The target was the 4-vinyl reductase 4VR from Methanotorris formicicus, possibly a single domain of the full protein, and the binder was a nanobody. All structures and binding effects described here were computed, not measured.

Target sequence: MSYIAIKKIKEKGSEITLYEIGYEFGKFLKPKNIRELKTFFRKNNLGILEIESRKPFILKVRECAMCGGLEINEPICYFDAGLLAGALECILNKTVVVDEIKCMGQGYDACYFKIGVVNNNPTISEY

Starting nanobody: EVQLVESGGGLVQAGGSLRLSCVASGISFSGFARAWYRQPPGNERDWVATIYHGRTYYADSVKGRFTVSRDNAKNTLYLQMNSLEPEDTATYYCWDFRNSIWGQGTLVTVSS

Modelled complex:
Amino acid sequence: MSYIAIKKIKEKGSEITLYEIGYEFGKFLKPKNIRELKTFFRKNNLGILEIESRKPFILKVRECAMCGGLEINEPICYFDAGLLAGALECILNKTVVVDEIKCMGQGYDACYFKIGVVNNNPTISEY
Amino acid sequence: EVQLVESGGGLVQAGGSLRLSCVASGISFSGFARAWYRQPPGNERDWVATIYHGRTYYADSVKGRFTVSRDNAKNTLYLQMNSLEPEDTATYYCWDFRNSIWGQGTLVTVSS
Repeated sequence: MSYIAIKKIKEKGSEITLYEIGYEFGKFLKPKNIRELKTFFRKNNLGILEIESRKPFILKVRECAMCGGLEINEPICYFDAGLLAGALECILNKTVVVDEIKCMGQGYDACYFKIGVVNNNPTISEY
Repeated sequence: EVQLVESGGGLVQAGGSLRLSCVASGISFSGFARAWYRQPPGNERDWVATIYHGRTYYADSVKGRFTVSRDNAKNTLYLQMNSLEPEDTATYYCWDFRNSIWGQGTLVTVSS
């Protein structure tokens, strides 16, 4: 992914739009478990999805396609975060928020995503 | 140092309204999930509302009465509470998901 494209996305506040697009895509995938989601990442060259920690719940993506080769000071993988949120909602049957806490574009060895379950009634959500 | 400071609590009669604020400092304000929780006297802390990106989420007990919103320029989270009921009496806490940090709380008392 181009550094210029990512910079323009942030300048227009479009990180929210990328997260939402990823979220709808993850919901569309309807994976049954994390294994299916790992296979999807590998098959589509999105990177290598792994569980980093269960408490706190952190997923990591090695060889992330979205931010590889960038030099930035903050996490920028908004589409991946949204994709994980939408997919995990299908797996967990719970509303999920996903926040990227470390990014390969910052110089880390992978992208790290913190997973949180929103304590709500999904039928009342105001999407 | 990351801090969250709630304000706007007070005494209000049933049917009334209050607006709570939570000002964050020491963190950038875009893209983070922020939430309101409340702790009724003698009870556990309960989830109230969350805002994350363009989405808002509400507990069943407050839906239609409470509105969570956010002003990123001011790094401030709001909770507009309408049609307050005595069971809404609690200390209200702001929560930041990324940093796992609570505010100190602001007391809301709803009298009959």

The site combined a helical surface, including target Y19 and Y23, with strands carrying V97, D99 and K114 and a loop beginning at V118. The starting nanobody set CDR2 against the helical side and CDR3 against the strands, with framework W47 on the loop. Numbering is sequential along each chain rather than by an antibody scheme.

## W95F

Binder W95, in CDR3, had no stable contact with the target. W95F was predicted to be harmless but brought no gain, so the starting nanobody remained the working design. Phenylalanine made no stable contact either, which probably left little to distinguish the rings in this pose.

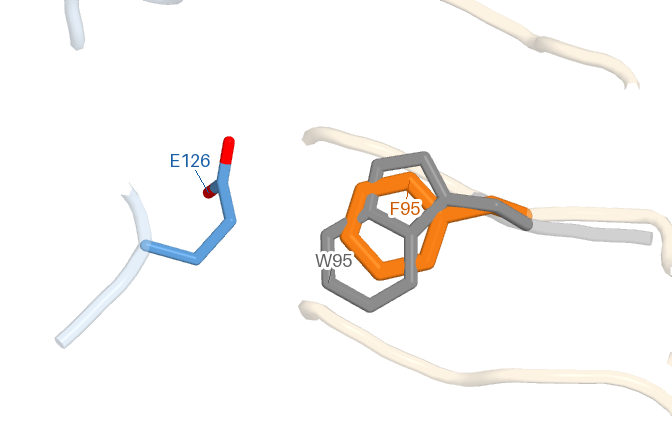
W95F near target E126, with the old side chain gray, the new one orange and target residues blue, as in all close-ups. Here and below, any dashes link polar atoms that lie close in one sampled model; the text follows the consensus of the predictions, so the two can differ.

## Y52N/Y57M

Both substitutions fell in CDR2. Binder Y52 had lain against target Y19, V97 and V98, hydrogen bonding to the V98 backbone, while Y57 rested on target T95 and V118. The modelled interface improved, and this mutant became the working design.

N52 hydrogen bonded to target Y19 and packed against V97, whereas M57 only grazed target T95 and V97. The nanobody shifted, bringing its A33 onto target V97 and its Y37 to the backbone of target N119. Shedding bulk may have allowed better seating, though neither substitution could be credited alone.

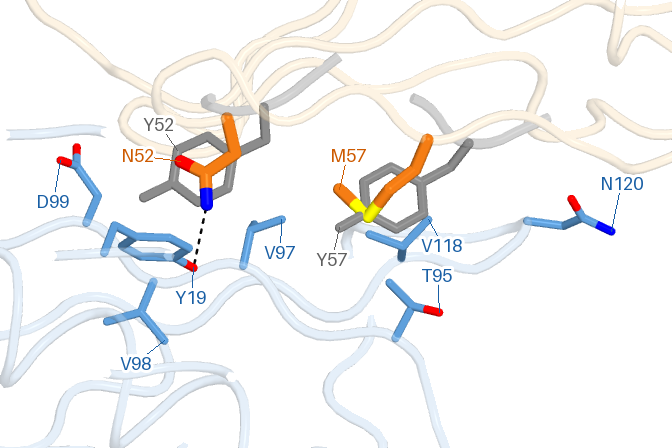
Y52N/Y57M with target Y19, T95, V97, V98 and V118.

## H53Y

In CDR2, binder H53 touched only target Y19. H53Y scored above the working design and was carried forward. Tyrosine kept that contact and extended to target Y78 and A81, while binder R55 also settled against Y19. The longer aromatic side chain probably filled a largely nonpolar patch between helices that histidine had left open.

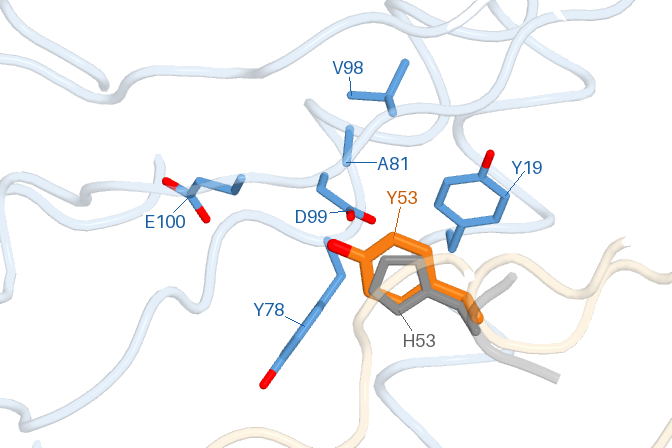
H53Y with target Y19, Y78 and A81.

## F97N

Binder F97, in CDR3, packed against target V97 and made a backbone hydrogen bond to K114. The calculation disfavored F97N. Asparagine retained both interactions and added hydrogen bonds to target D99 and the backbones of K114 and G116, while binder R55 lost its salt bridge to target E89. The new bonds apparently could not replace a ring lying across the strands, perhaps because polar groups must shed water to form them.

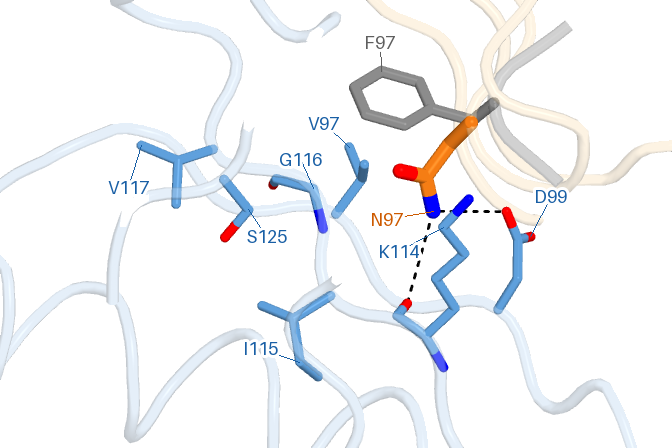
F97N with target V97, D99, K114 and G116.

## F32H/Y53K

Binder F32, in CDR1, only brushed target D99, whereas Y53 occupied the patch formed by target Y19, Y78 and A81. This mutant scored below the working design. H32 remained marginal, and K53 lay against target I16 and Y19 without reaching Y78 or A81. Lost aromatic packing was a plausible cause, although the histidine could have contributed.

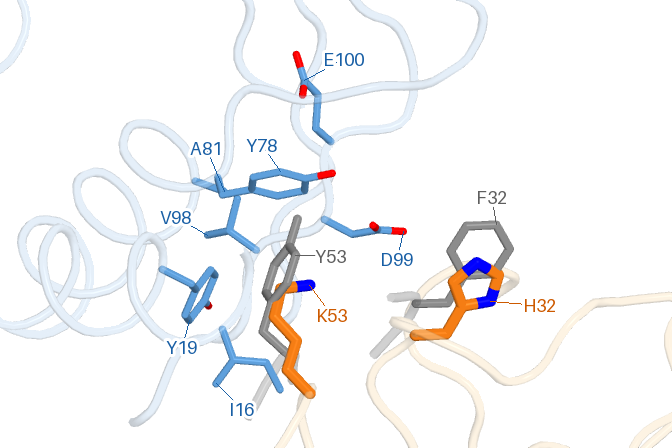
F32H/Y53K with target I16, Y19, Y78, A81 and D99.

## Y53V/W95H

This mutant replaced binder Y53, on target Y19, Y78 and A81, together with W95, which in the current pose rested on target P122 and T123. The modelled interface deteriorated sharply. V53 touched target I16 and Y19 but fell short of the rest of the patch, and H95 made no lasting contact. Packing had thinned in separate regions, and the blame could not be apportioned.

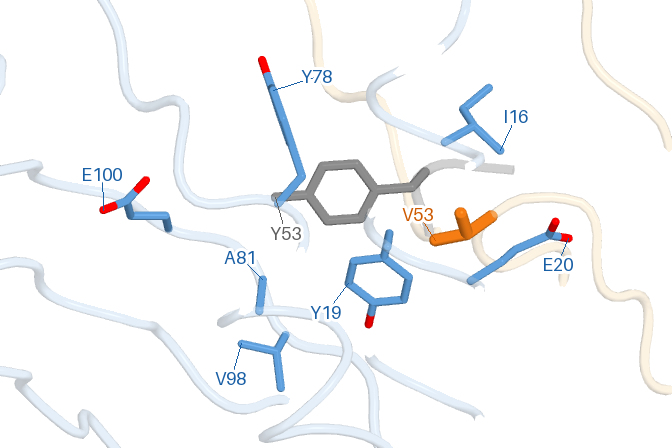
Y53V with target I16, Y19, Y78 and A81.

## S30G

Binder S30, in CDR1, had hydrogen bonded to target E15 at the start but no longer had a stable partner. S30G was predicted to be harmful. Glycine made no contact either, and binder A33 and N52 lost their hydrogen bonds to target D99. Local contacts did not explain the result, though glycine may have loosened the loop.

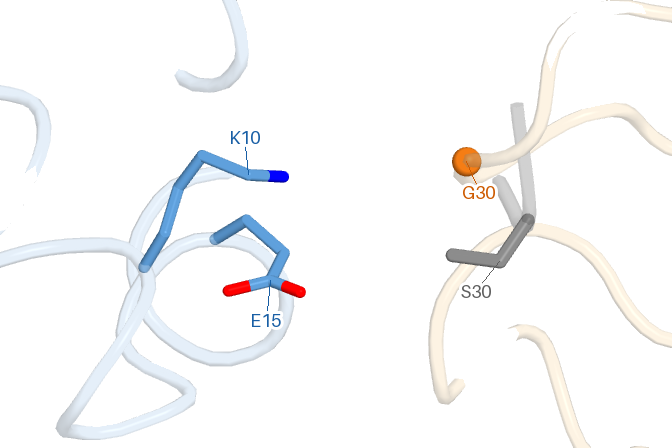
S30G near target K10 and E15.

## N52T

Binder N52 was hydrogen bonding to target Y19, D99 and the V98 backbone, besides packing on Y19 and V97. N52T scored below the working design. Threonine preserved the packing but none of those bonds, and neighboring Y53 lost touch with target A81. A short, branched side chain probably could not reproduce the reach and geometry of the amide.

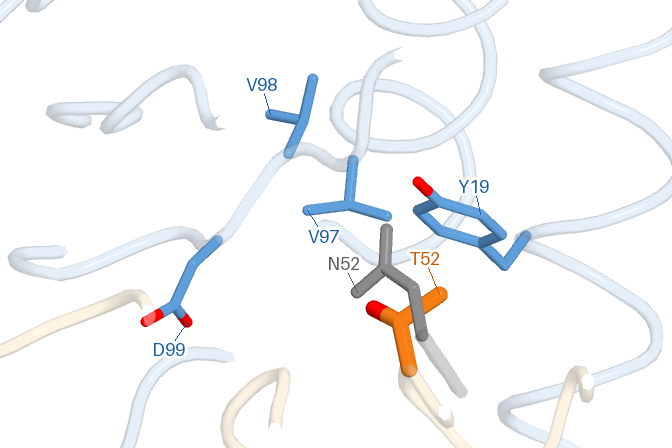
N52T with target Y19, V97, V98 and D99.

## A33Y

In CDR1, binder A33 sat against target V97, with its backbone hydrogen bonded to D99. A33Y was strongly disfavored by the calculation. Tyrosine touched target V97 and I124, but the backbone bond disappeared and the pose shifted, stripping binder Y37 of its contacts with target N119, N120 and P122. The ring was probably too large for this close approach.

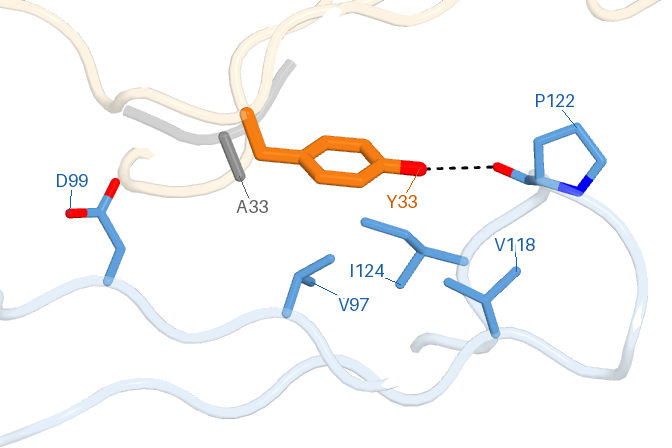
A33Y with target V97, D99, P122 and I124.

## F32E

Binder F32 still had only a glancing contact with target D99. F32E was predicted to be helpful and joined the working design.

Glutamate hardly engaged D99 either. Elsewhere, binder F97 gained packing on target K114 and I115, and W47 on target N120, while A33 and N52 lost hydrogen bonds. The contacts at position 32 offered no explanation, particularly with an acid placed near another acid, so the benefit may have been indirect.

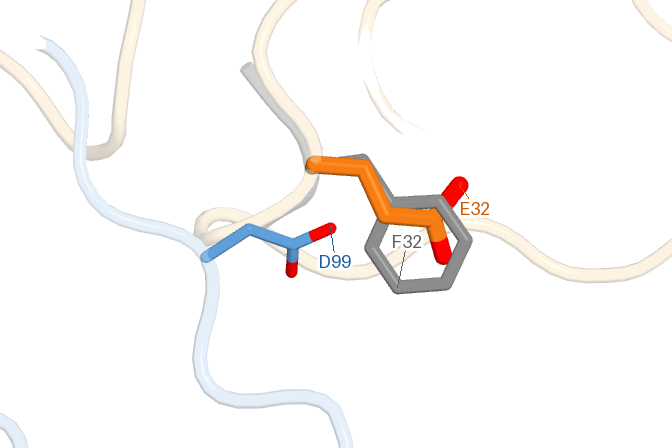
F32E beside target D99.

## W95N

Binder W95 lay against target P122. With W95N, the modelled interface deteriorated. Asparagine found no stable partner, and binder Y37 and W47 lost interactions with the target's N119–N120 segment. Aromatic rings stack well on proline, and tryptophan probably helped hold this loop against the framework. The earlier tolerance of phenylalanine came before that contact had formed.

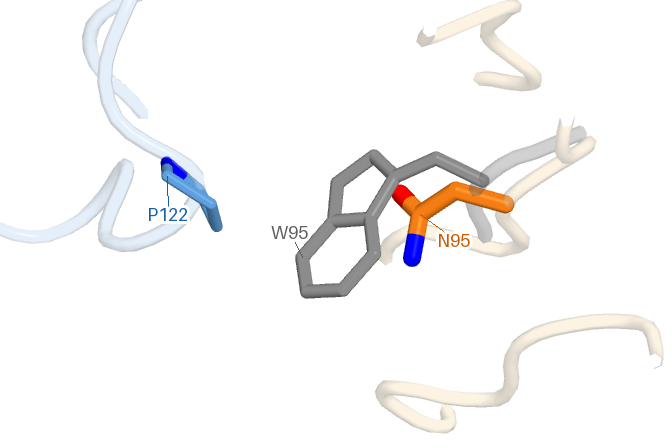
W95N beside target P122.

## R98Y

In CDR3, binder R98 formed a salt bridge with target D99, packed on I101 and bonded through its backbone to K114. R98Y scored about level with the working design and was not adopted. Tyrosine gave up the salt bridge but kept the other interactions, suggesting that positive charge was dispensable when packing and the backbone bond survived.

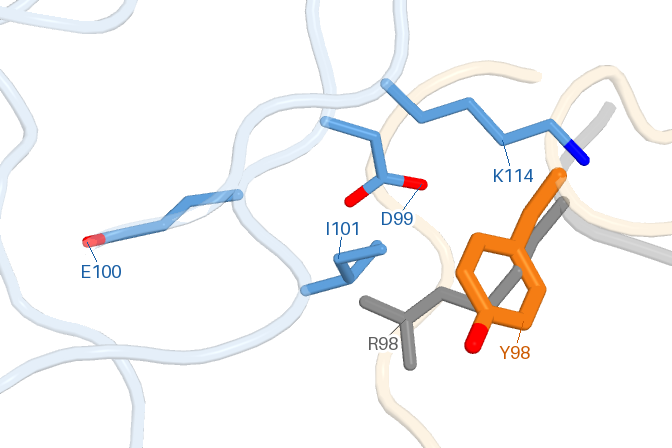
R98Y with target D99, I101 and K114.

## N52D

By now binder N52 packed on target V97 and hydrogen bonded to the V98 backbone. N52D scored far below the working design. Aspartate touched target V97 and Y19 and hydrogen bonded to the latter, but lost the bond to V98. Although shaped like asparagine, it cannot donate a side-chain hydrogen bond, and its charge was probably costly near target D99.

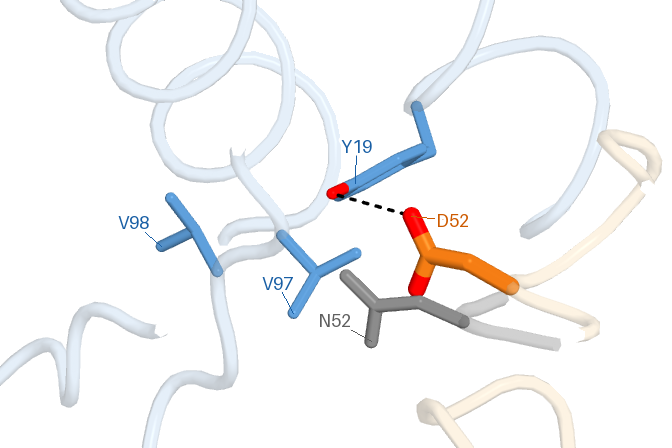
N52D with target Y19, V97 and V98.

## F97H

Binder F97 covered target V97, K114, I115 and G116. The calculation showed no clear preference for F97H, so phenylalanine stayed. Histidine kept that footprint and hydrogen bonded to target D99 and the G116 backbone. Asparagine had made similar bonds and fared worse, which pointed to the flat ring as the useful feature.

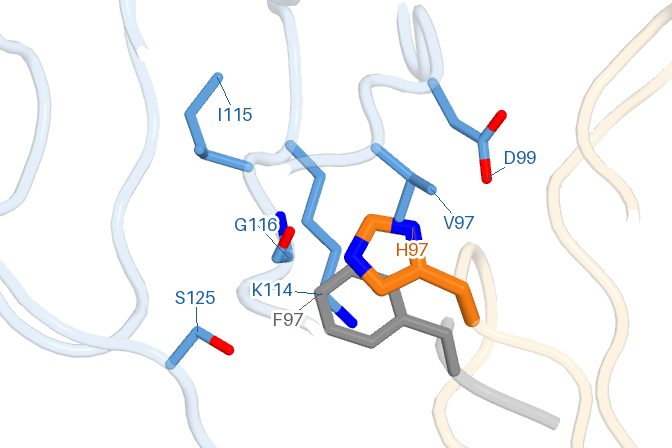
F97H with target V97, D99, K114, I115 and G116.

## A33V

Binder A33 remained in contact with target V97. A33V was predicted to be harmless, without enough benefit to be kept. Valine packed on the same residue, although binder Y37 lost contacts with target N119 and N120. There seemed to be room for a modest increase in size, well short of tyrosine.

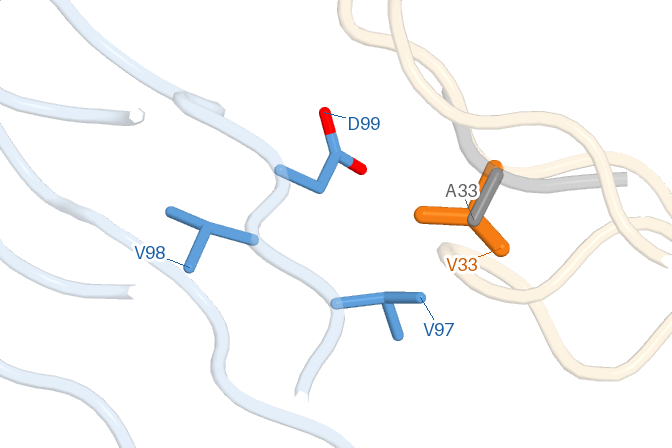
A33V with target V97, V98 and D99.

## R55Y/R98E

Binder R55, in CDR2, packed on target Y19 and Y23, hydrogen bonded to Y23 and the V96 backbone, and formed a salt bridge with E89. Binder R98 engaged target D99, I101 and K114. The double substitution was predicted to be very harmful.

The pose shifted. Y55 lay on target Y19, E20 and Y23 and hydrogen bonded to E24, abandoning E89 and V96. E98 formed a salt bridge with target K114 but left D99 and I101. Losing the R55 network, losing packing on I101 and adding an acid near D99 were all plausible, inseparable causes.

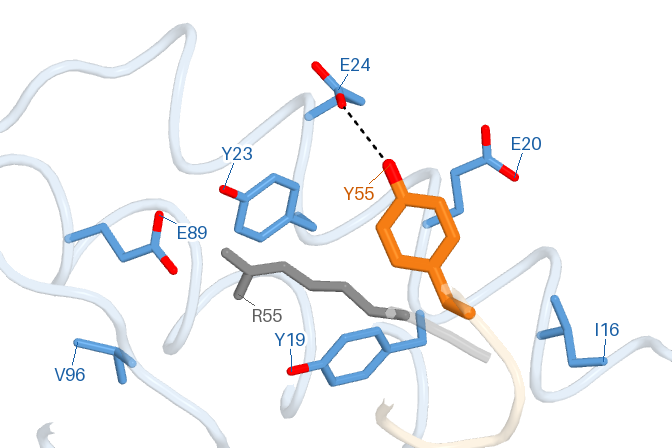
R55Y with target Y19, E20, Y23, E24, E89 and V96.

## The resulting design and its interface

The best design carried F32E/Y52N/H53Y/Y57M. It scored far above the starting nanobody, with a confidently predicted interface.

Final nanobody: EVQLVESGGGLVQAGGSLRLSCVASGISFSGEARAWYRQPPGNERDWVATINYGRTMYADSVKGRFTVSRDNAKNTLYLQMNSLEPEDTATYYCWDFRNSIWGQGTLVTVSS

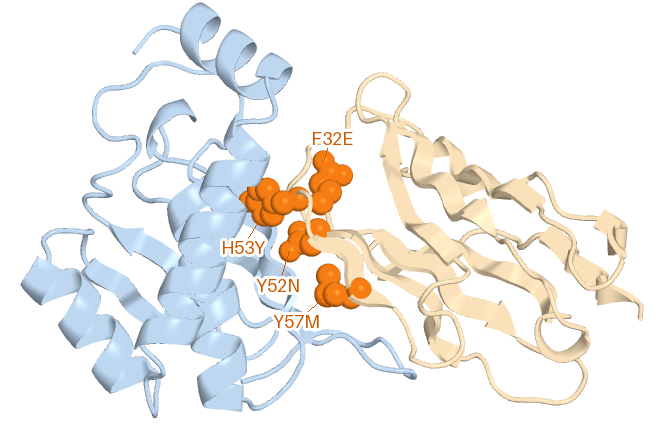
The final complex, with the target pale blue, the nanobody pale orange and side chains differing from the start as orange spheres.

On the helical side, the predictions favored tyrosine at binder position 53, covering target Y19, Y78 and A81, and a neutral amide at 52, bonding to the target V98 backbone. Binder R55 linked target Y23, E89 and V96 and looked worth keeping, although it was never changed alone.

Over the strands, they favored a small side chain at binder 33 against target V97, and a ring, phenylalanine or histidine, at binder 97. Arginine or tyrosine served at binder 98, each packing on target I101. The target loop from V118 to P122 was held by binder Y37, W47, W95 and W102, with tryptophan preferred over asparagine at 95. At the margin, glutamate at binder 32 was favored for unclear reasons.

The substitutions to avoid, by these predictions, were aspartate or threonine at binder 52, a bulky ring at 33, glycine at 30 and asparagine at 95 or 97. Lysine or valine at 53 and glutamate at 98 were suspect, though tested only in pairs. Extra hydrogen bonds alone did not make up for lost aromatic packing.